The target is the Aste57867_24379 protein from Aphanomyces stellatus.

Target sequence (residues cited without a prefix): MEPMREYTVEDLLEAVKAGRVDNMQAIFDEGHADVNAEGKIMNDNGHEDSRTALAYACELGRNDAVTFLLSRDNIQVDFKCGKVR

Starting antibody Fv (H: for heavy, L: for light, each numbered sequentially): VH: EVQLQESGPSLVKPSQTLSLTCSVTGDVDDDDDWSWIRKFPGNKLEYMGYIESDGDTYYHPSLKSRISITRDTSKNQYYLQLNSVTTEDTATYYCASFDGDVWGAGTTVTVSS VL: DIVLTQSPATLSVTPGDSVSLSCRASQSVQLLLHWYQQKSHESPRLLIKYVKFSLSGIPSRFSGSGSGTDFTLSINSVETEDFGMYFCQQTYSLPYTFGGGTKLEIK

Predicted starting complex, target first:
């Protein structure tokens, strides 16, 4: 039996929001993360929205997170620049 | 698909205000952000600023005292206003999507007496 | 402001040659470095974003490399439609800045 639950895309998005690249690294070290998965975020107005980690990092200006994600194999960069509403 | 087109005067006198319009057509997304960029004679590009979908703006610090970027979302039009122009403002002006994927054709503005 | 220095200013080549264009930043921009092409009488065209990721429809002969302060755009076997200006741009720090450009011209 695996000793830990699998990380979710929402765990990755929370690490991006917090600027915690060490937490992002831990998620990918587990080996189950899909770097391109879209997950749910709560915008400043309390509305649910959907983002990839890279798009979210770009919107938040988390440059170290952006660089970390860009360094992942198979990262997809096909996203439109936008803001969370 | 989105298309951008700049419009406005091609000749402006020194000390006047340069006013340009970017018209956005096609499959327009209300969440998009839009930029103004200019290219001087001699091929120098300058990122002038942008306007976000919520109306917030950024302006290049060297222009901040005389630039204004505004919008009319009902017309999908975005406006550049540059006050107190000099001959150094002679350039080709572009609007573009914030991410640089789509650019207008550009409009050349000469500032001359 | 982060200064991007492109070299050479002009690169004269024969179609079929392979070339490399340099962009150097005055401080690290990590991977937030992009390449544009601009041909005569056209608007800029984004070729490559984030150092190495080609936009849809960009020929495979274009590739990018580098990180931090030293970046390269490579064109393998230049074609006649490739002549024009090439600019790098950083989006690491506001104000976003462009390099001075490299003119790729026919020998």

All structures and binding effects described here are computed, and none has been measured.

Round 1 tries H:D33A/H:D101W/L:Y50F/L:T91V, which is predicted to strengthen binding. Without its hydroxyl, L:Phe50 in CDR-L2 keeps Leu70 and Val77 but leaves Phe79, and a plain ring plausibly suits these nonpolar neighbours. H:Trp101 grazes Asp78, while H:Ala33 and L:Val91 make no lasting contact. The antibody also repositions, letting H:Asp31 pair with Arg51, so no single replacement can take the credit. All four enter the parent sequence, the best design so far.

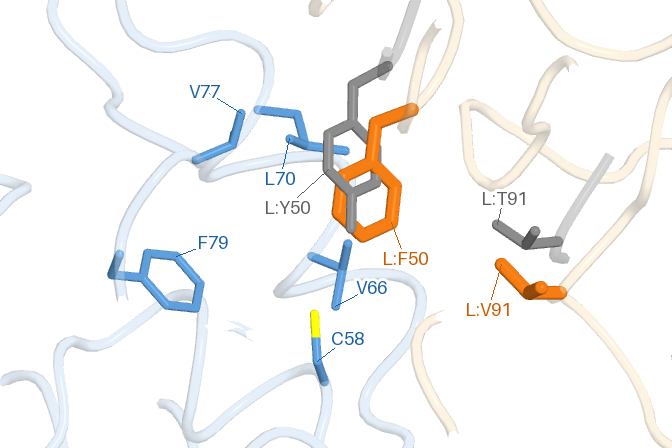
L:Y50F and L:T91V near Val66, Leu70, Val77 and Phe79, with old side chains gray, new ones orange and target residues blue. In every panel, a dashed line is a polar contact in that particular model; the text follows the consensus of the predictions, so the two can differ.

With H:D54P/H:F98V/H:D99P/L:F53I in round 2, computed binding is essentially unchanged. H:Pro54 removes a negative charge beside Asp44, and H:Pro99 moves from Cys81 to Gly82. However, the smaller H:Val98 only brushes Val84, where phenylalanine rested, and L:Ile53 loses Ile75. Gains and losses may cancel, and the parent sequence stays.

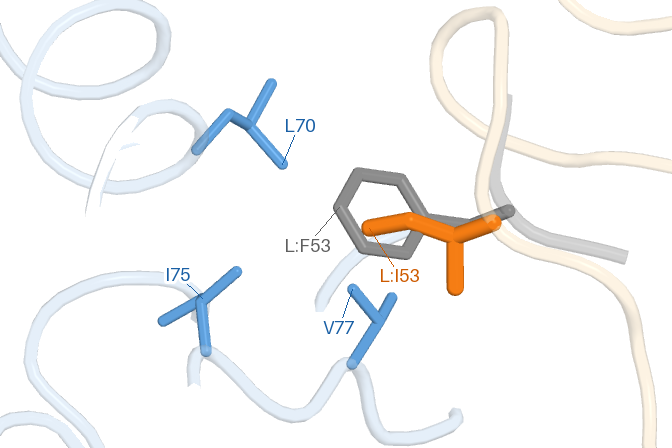
L:F53I beside Leu70, Ile75 and Val77.

In round 3, H:D99G/L:F53H is predicted to boost binding greatly. H:Gly99 in CDR-H3 leaves Cys81 for light contact with Val84 and Arg85, while L:His53 keeps Val77 and gives up Ile75. The antibody settles differently, bringing H:Trp101 against Phe79 and adding hydrogen bonds to the Arg85 backbone. Dropping a side chain may let the target's C-terminal loop come closer, though the histidine could also contribute. Both are kept.

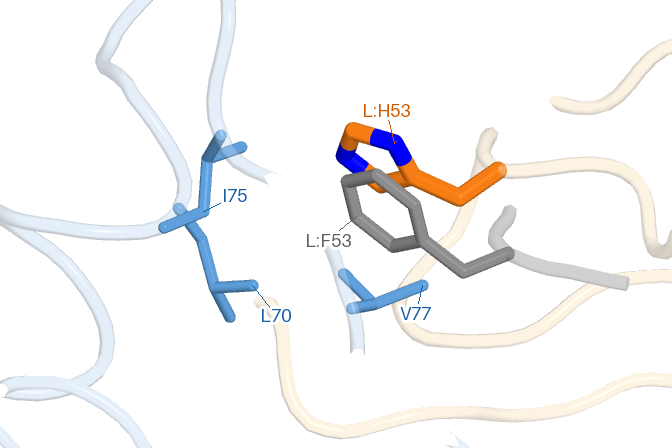
L:F53H beside Leu70, Ile75 and Val77.

Round 4 brings H:F98L/L:L32I, and computed binding goes up. H:Leu98 lies against Lys83 and Arg85 instead of Val84 and Arg85, presumably using the nonpolar stems of those long side chains. L:Ile32 adds Asn63 to its Val66 contact. H:Asp27 and H:Asp29 gain salt bridges to Lys80, although the new bonds to the Arg85 backbone go. Both replacements join the parent sequence.

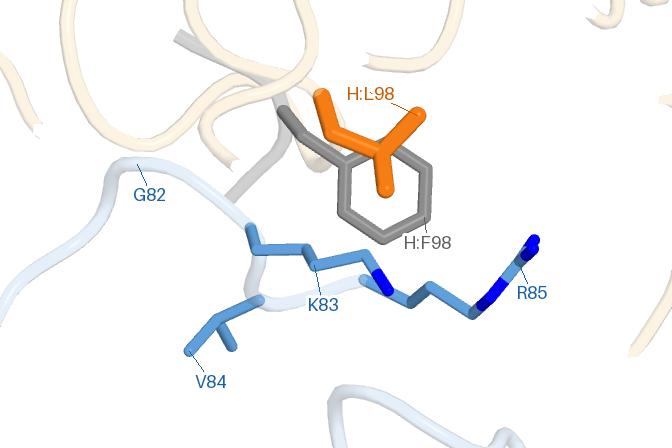
H:F98L near Gly82, Lys83, Val84 and Arg85, with the old binder laid onto the new pose.

H:D30G/H:L98D/L:F50Y/L:S56T, in round 5, is predicted to weaken binding sharply. Glycine forfeits the hydrogen bonds from H:Asp30 to Asn43, Asn45 and His47. H:Asp98 leaves Lys83 and Arg85 for Lys80, and L:Tyr50 loses Cys58 and Val66 as the antibody moves. New hydrogen bonds from L:Tyr50 to the Arg85 backbone and from L:Thr56 to Asp78 apparently cannot compensate. The set is dropped.

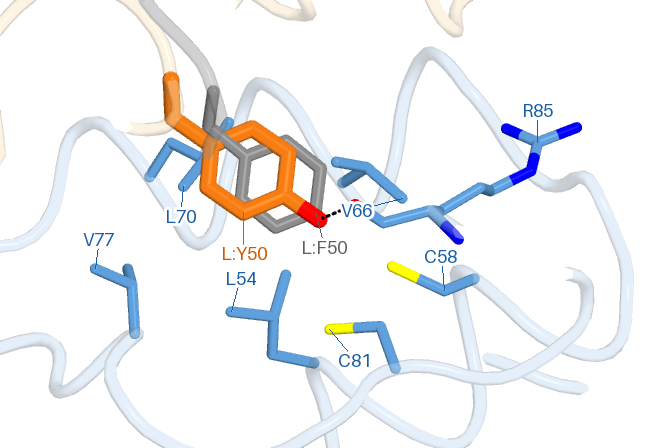
L:F50Y among Cys58, Val66, Leu70, Val77 and Arg85.

For round 6, H:D29W/L:I32H, computed binding goes down steeply. H:Trp29 in CDR-H1 trades the Lys80 salt bridge for a backbone hydrogen bond and contact with Cys81, and H:Trp101 comes away from Phe79. L:His32 touches the same residues as isoleucine, so contacts reveal little about its role. Either bulk in the acidic loop or polarity beside Val66 could be costly, and neither replacement is kept.

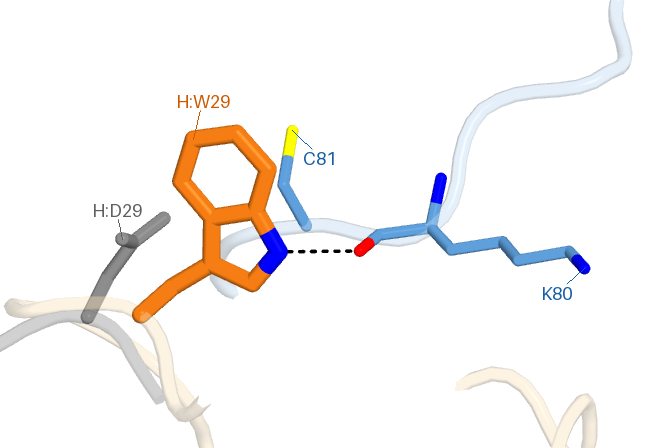
H:D29W next to Lys80 and Cys81.

Round 7 tests L:L31V/L:K49I, which is predicted to diminish binding severely. The shorter L:Val31 retains Thr67 but no longer reaches Leu70. At framework position L:49, isoleucine cannot donate lysine's hydrogen bond to the Val77 backbone and scarcely meets that residue. Reach seems to matter here, although the heavy chain's Lys80 salt bridges vanish too. The parent sequence is retained.

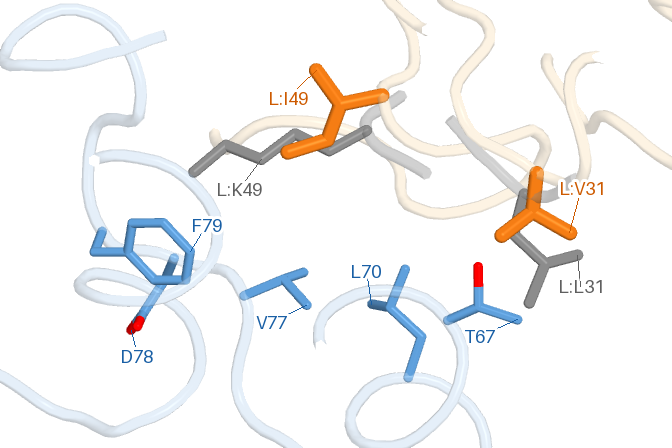
L:K49I and L:L31V near Thr67, Leu70 and Val77.

H:D27V/L:S56R leaves predicted binding about level in round 8. H:Val27 abandons Lys80, while L:Arg56 turns a glancing contact with Asp78 into a salt bridge. H:Asp31 and H:Glu52 also pair with Lys83, which suggests that these charge pairs can substitute for one another. The replacements are not adopted.

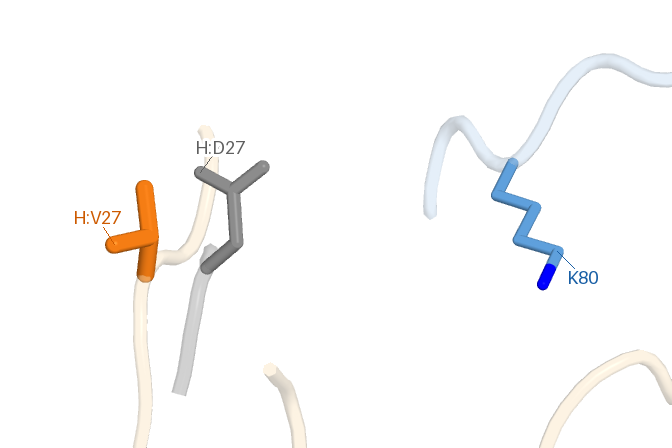
H:D27V beside Lys80.

Round 9 combines H:E52T/H:S97N/H:L98D/L:F50Y, and computed binding goes down by a wide margin. H:Thr52 in CDR-H2 escapes the negative charge of Asp44 but loses the Arg85 salt bridge. H:Asn97 leaves Cys81, H:Asp98 merely skims the C-terminal loop, and L:Tyr50 again lacks Cys58 and Val66. The damage may be spread over several sites, and nothing carries forward.

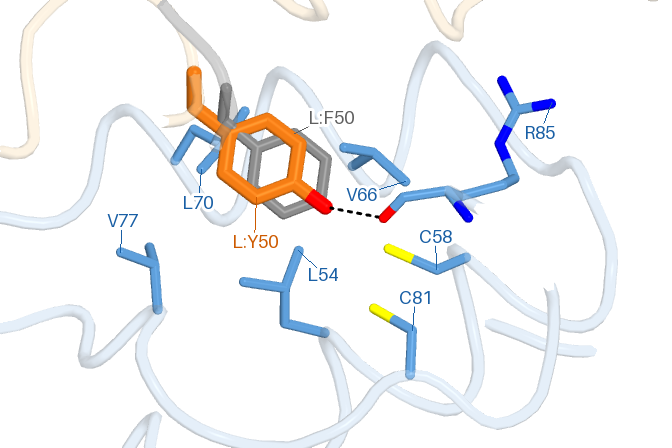
L:F50Y with Cys58, Val66, Leu70 and Val77.

In round 10, L:F50Y/L:Y92E is predicted to weaken binding greatly. This time L:Tyr50 holds Cys58 and Val66 and bonds to the Arg85 backbone, but loses Val77. L:Glu92 in CDR-L3 preserves the backbone hydrogen bond to Asn63 without the ring's packing. Each replacement gives up some close fit, a likely cost, and both are discarded.

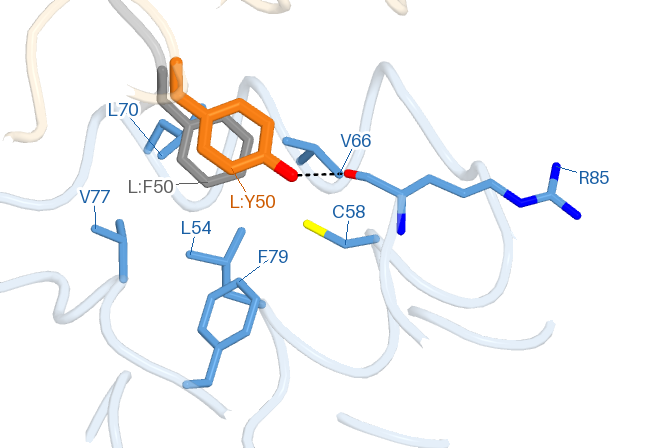
L:F50Y alongside Cys58, Val66, Leu70, Val77 and Arg85.

Computed binding goes down with round 11's H:L98I/H:G99L/L:S56T/L:Y96L. H:Leu99 touches Val84 but lacks the backbone-to-backbone hydrogen bond that glycine makes with it in the parent sequence. H:Ile98 moves off Arg85, L:Leu96 has no hydroxyl to bond to that arginine, and L:Thr56 changes little. Added nonpolar contact seems a poor exchange for these hydrogen bonds, so the parent sequence stands.

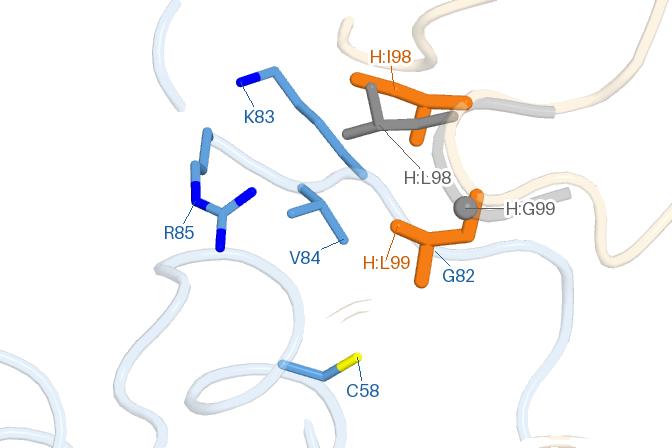
H:L98I and H:G99L near Gly82, Lys83, Val84 and Arg85.

Round 12, H:D32E/H:E52Q/L:V91W/L:Y96I, is predicted to diminish binding markedly. The longer H:Glu32 leaves Gly82, and the other three replacements all release Arg85: neutral H:Gln52 loses the salt bridge, bulky L:Trp91 turns to Val84, and L:Ile96 loses the hydrogen bond. Dismantling the site around this arginine is a plausible cause. The set is rejected.

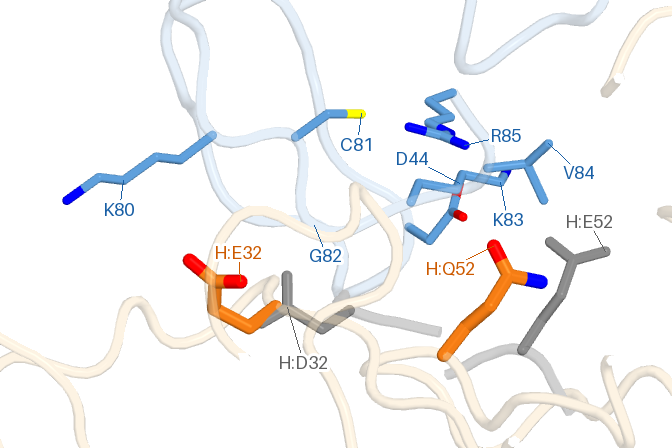
H:E52Q and H:D32E near Asp44, Lys80, Gly82, Lys83 and Arg85.

H:D29E/H:D31T makes little difference to predicted binding in round 13. H:Glu29 switches its salt bridge from Lys80 to Arg85. H:Thr31 keeps Asn43 and gives up Arg51, but also removes a negative charge near Asp49 and Glu59. Relief from repulsion may offset the lost attraction. The parent sequence is unchanged.

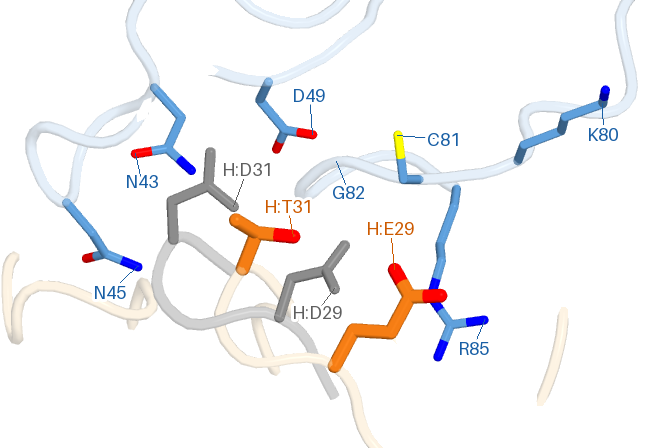
H:D31T and H:D29E near Asn43, Asp49, Lys80, Gly82 and Arg85.

Round 14 pairs H:L98D/L:F50L, and computed binding goes down heavily. Of the patch formed by Cys58, Val66, Leu70 and Val77, L:Leu50 reaches only Leu70, suggesting that being nonpolar is insufficient without the ring's breadth. H:Asp98 loses Arg85 and forms no salt bridge despite its basic neighbours. Neither is retained.

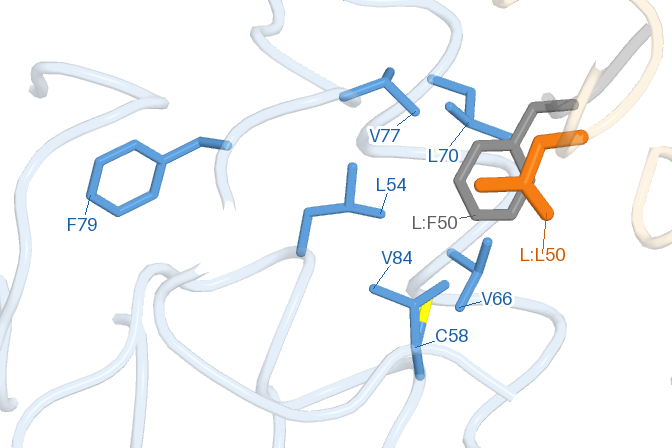
L:F50L facing Cys58, Val66, Leu70 and Val77.

In round 15, H:L98R/L:Y96T is predicted to weaken binding. H:Arg98 leaves Lys83 and Arg85 to lie against Lys80 and bond to the Gly82 backbone, while L:Thr96 appears too short to reach Arg85. A positive charge may sit poorly in this basic loop, but the missing tyrosine could equally be responsible. The pair is set aside.

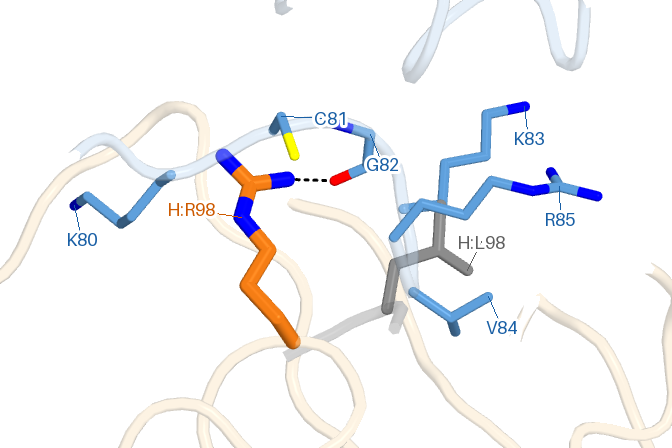
H:L98R beside Lys80, Gly82, Lys83 and Arg85.

H:D31L/L:Y92Q, in round 16, is predicted to diminish binding a great deal. H:Leu31 loses the Arg51 salt bridge and puts a nonpolar group against Asp49, and H:Asp30 lets go of Asn43. L:Gln92 keeps its Asn63 contacts and even adds a hydrogen bond. Since round 13 tolerated losing Arg51, leucine's greasiness or the missing tyrosine ring may matter more, though the contacts do not settle it. Both are dropped.

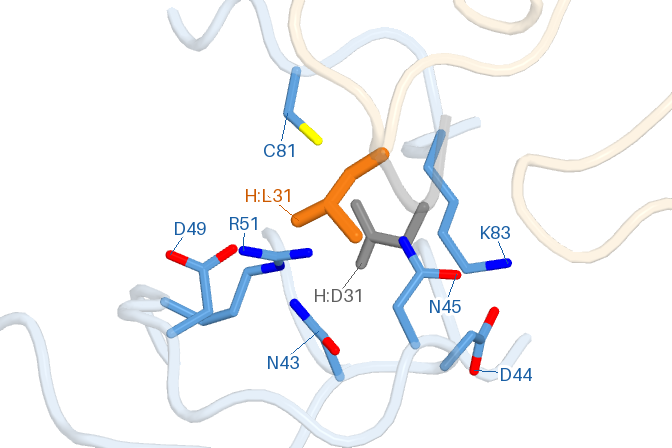
H:D31L near Asn43, Asp49 and Arg51.

With H:D29S/H:G99Q/L:S56N/L:Y96T in round 17, computed binding goes down. H:Ser29 loses Lys80, H:Gln99 loses the backbone bond to Val84, and L:Thr96 loses Arg85. L:Asn56 gains a hydrogen bond to Asp78, evidently too little to make up the difference, and the set is not kept.

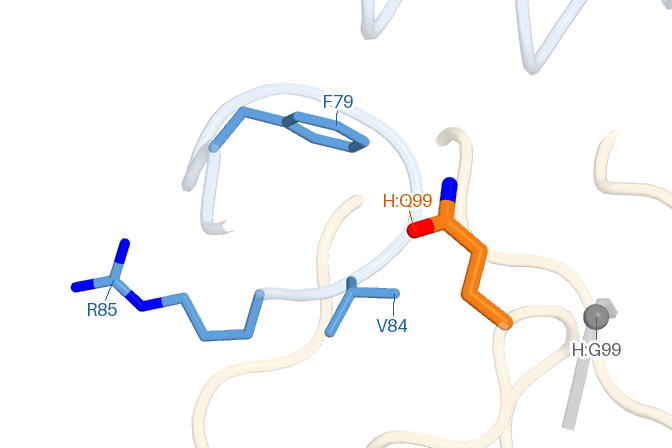
H:G99Q near Phe79, Val84 and Arg85.

The best design overall comes from round 4 and carries H:D33A/H:F98L/H:D99G/H:D101W/L:L32I/L:Y50F/L:F53H/L:T91V. It is predicted to bind far more strongly than the starting antibody, with a confidently modelled interface.

Final sequence: VH: EVQLQESGPSLVKPSQTLSLTCSVTGDVDDDDAWSWIRKFPGNKLEYMGYIESDGDTYYHPSLKSRISITRDTSKNQYYLQLNSVTTEDTATYYCASLGGWVWGAGTTVTVSS VL: DIVLTQSPATLSVTPGDSVSLSCRASQSVQLILHWYQQKSHESPRLLIKFVKHSLSGIPSRFSGSGSGTDFTLSINSVETEDFGMYFCQQVYSLPYTFGGGTKLEIK

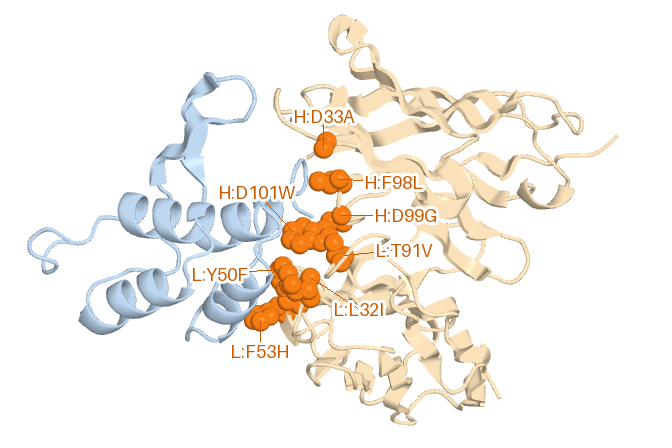
The whole final complex, with the target pale blue, the binder pale orange and side chains that differ from the start as orange spheres.

Because every round changes several residues, the preferences at individual positions are inferences. On the target's face around Val66, Leu70 and Val77, the predictions favor nonpolar side chains with enough reach: phenylalanine at L:50, leucine at L:31 and isoleucine at L:32. They also favor L:Lys49 bonding to the Val77 backbone and L:Tyr92 lying against Asn63.

Along the loop from Phe79 to Arg85, they favor glycine at H:99 for backbone pairing with Val84, leucine at H:98, and tryptophan at H:101 against Phe79, Cys81 and Val84. Arg85 is best served by the charge of H:Glu52, the hydroxyl of L:Tyr96 and a compact L:Val91. CDR-H1 does best staying largely acidic and polar, with H:Asp30 bonding to Asn43, Asn45 and His47, though its individual salt bridges appear exchangeable.

The replacements to avoid, all seen in designs with weaker predicted binding, are tyrosine or leucine at L:50, charges at H:98, long side chains at H:99, bulky nonpolar residues at H:29 or H:31, and loss of the tyrosine at L:92 or L:96.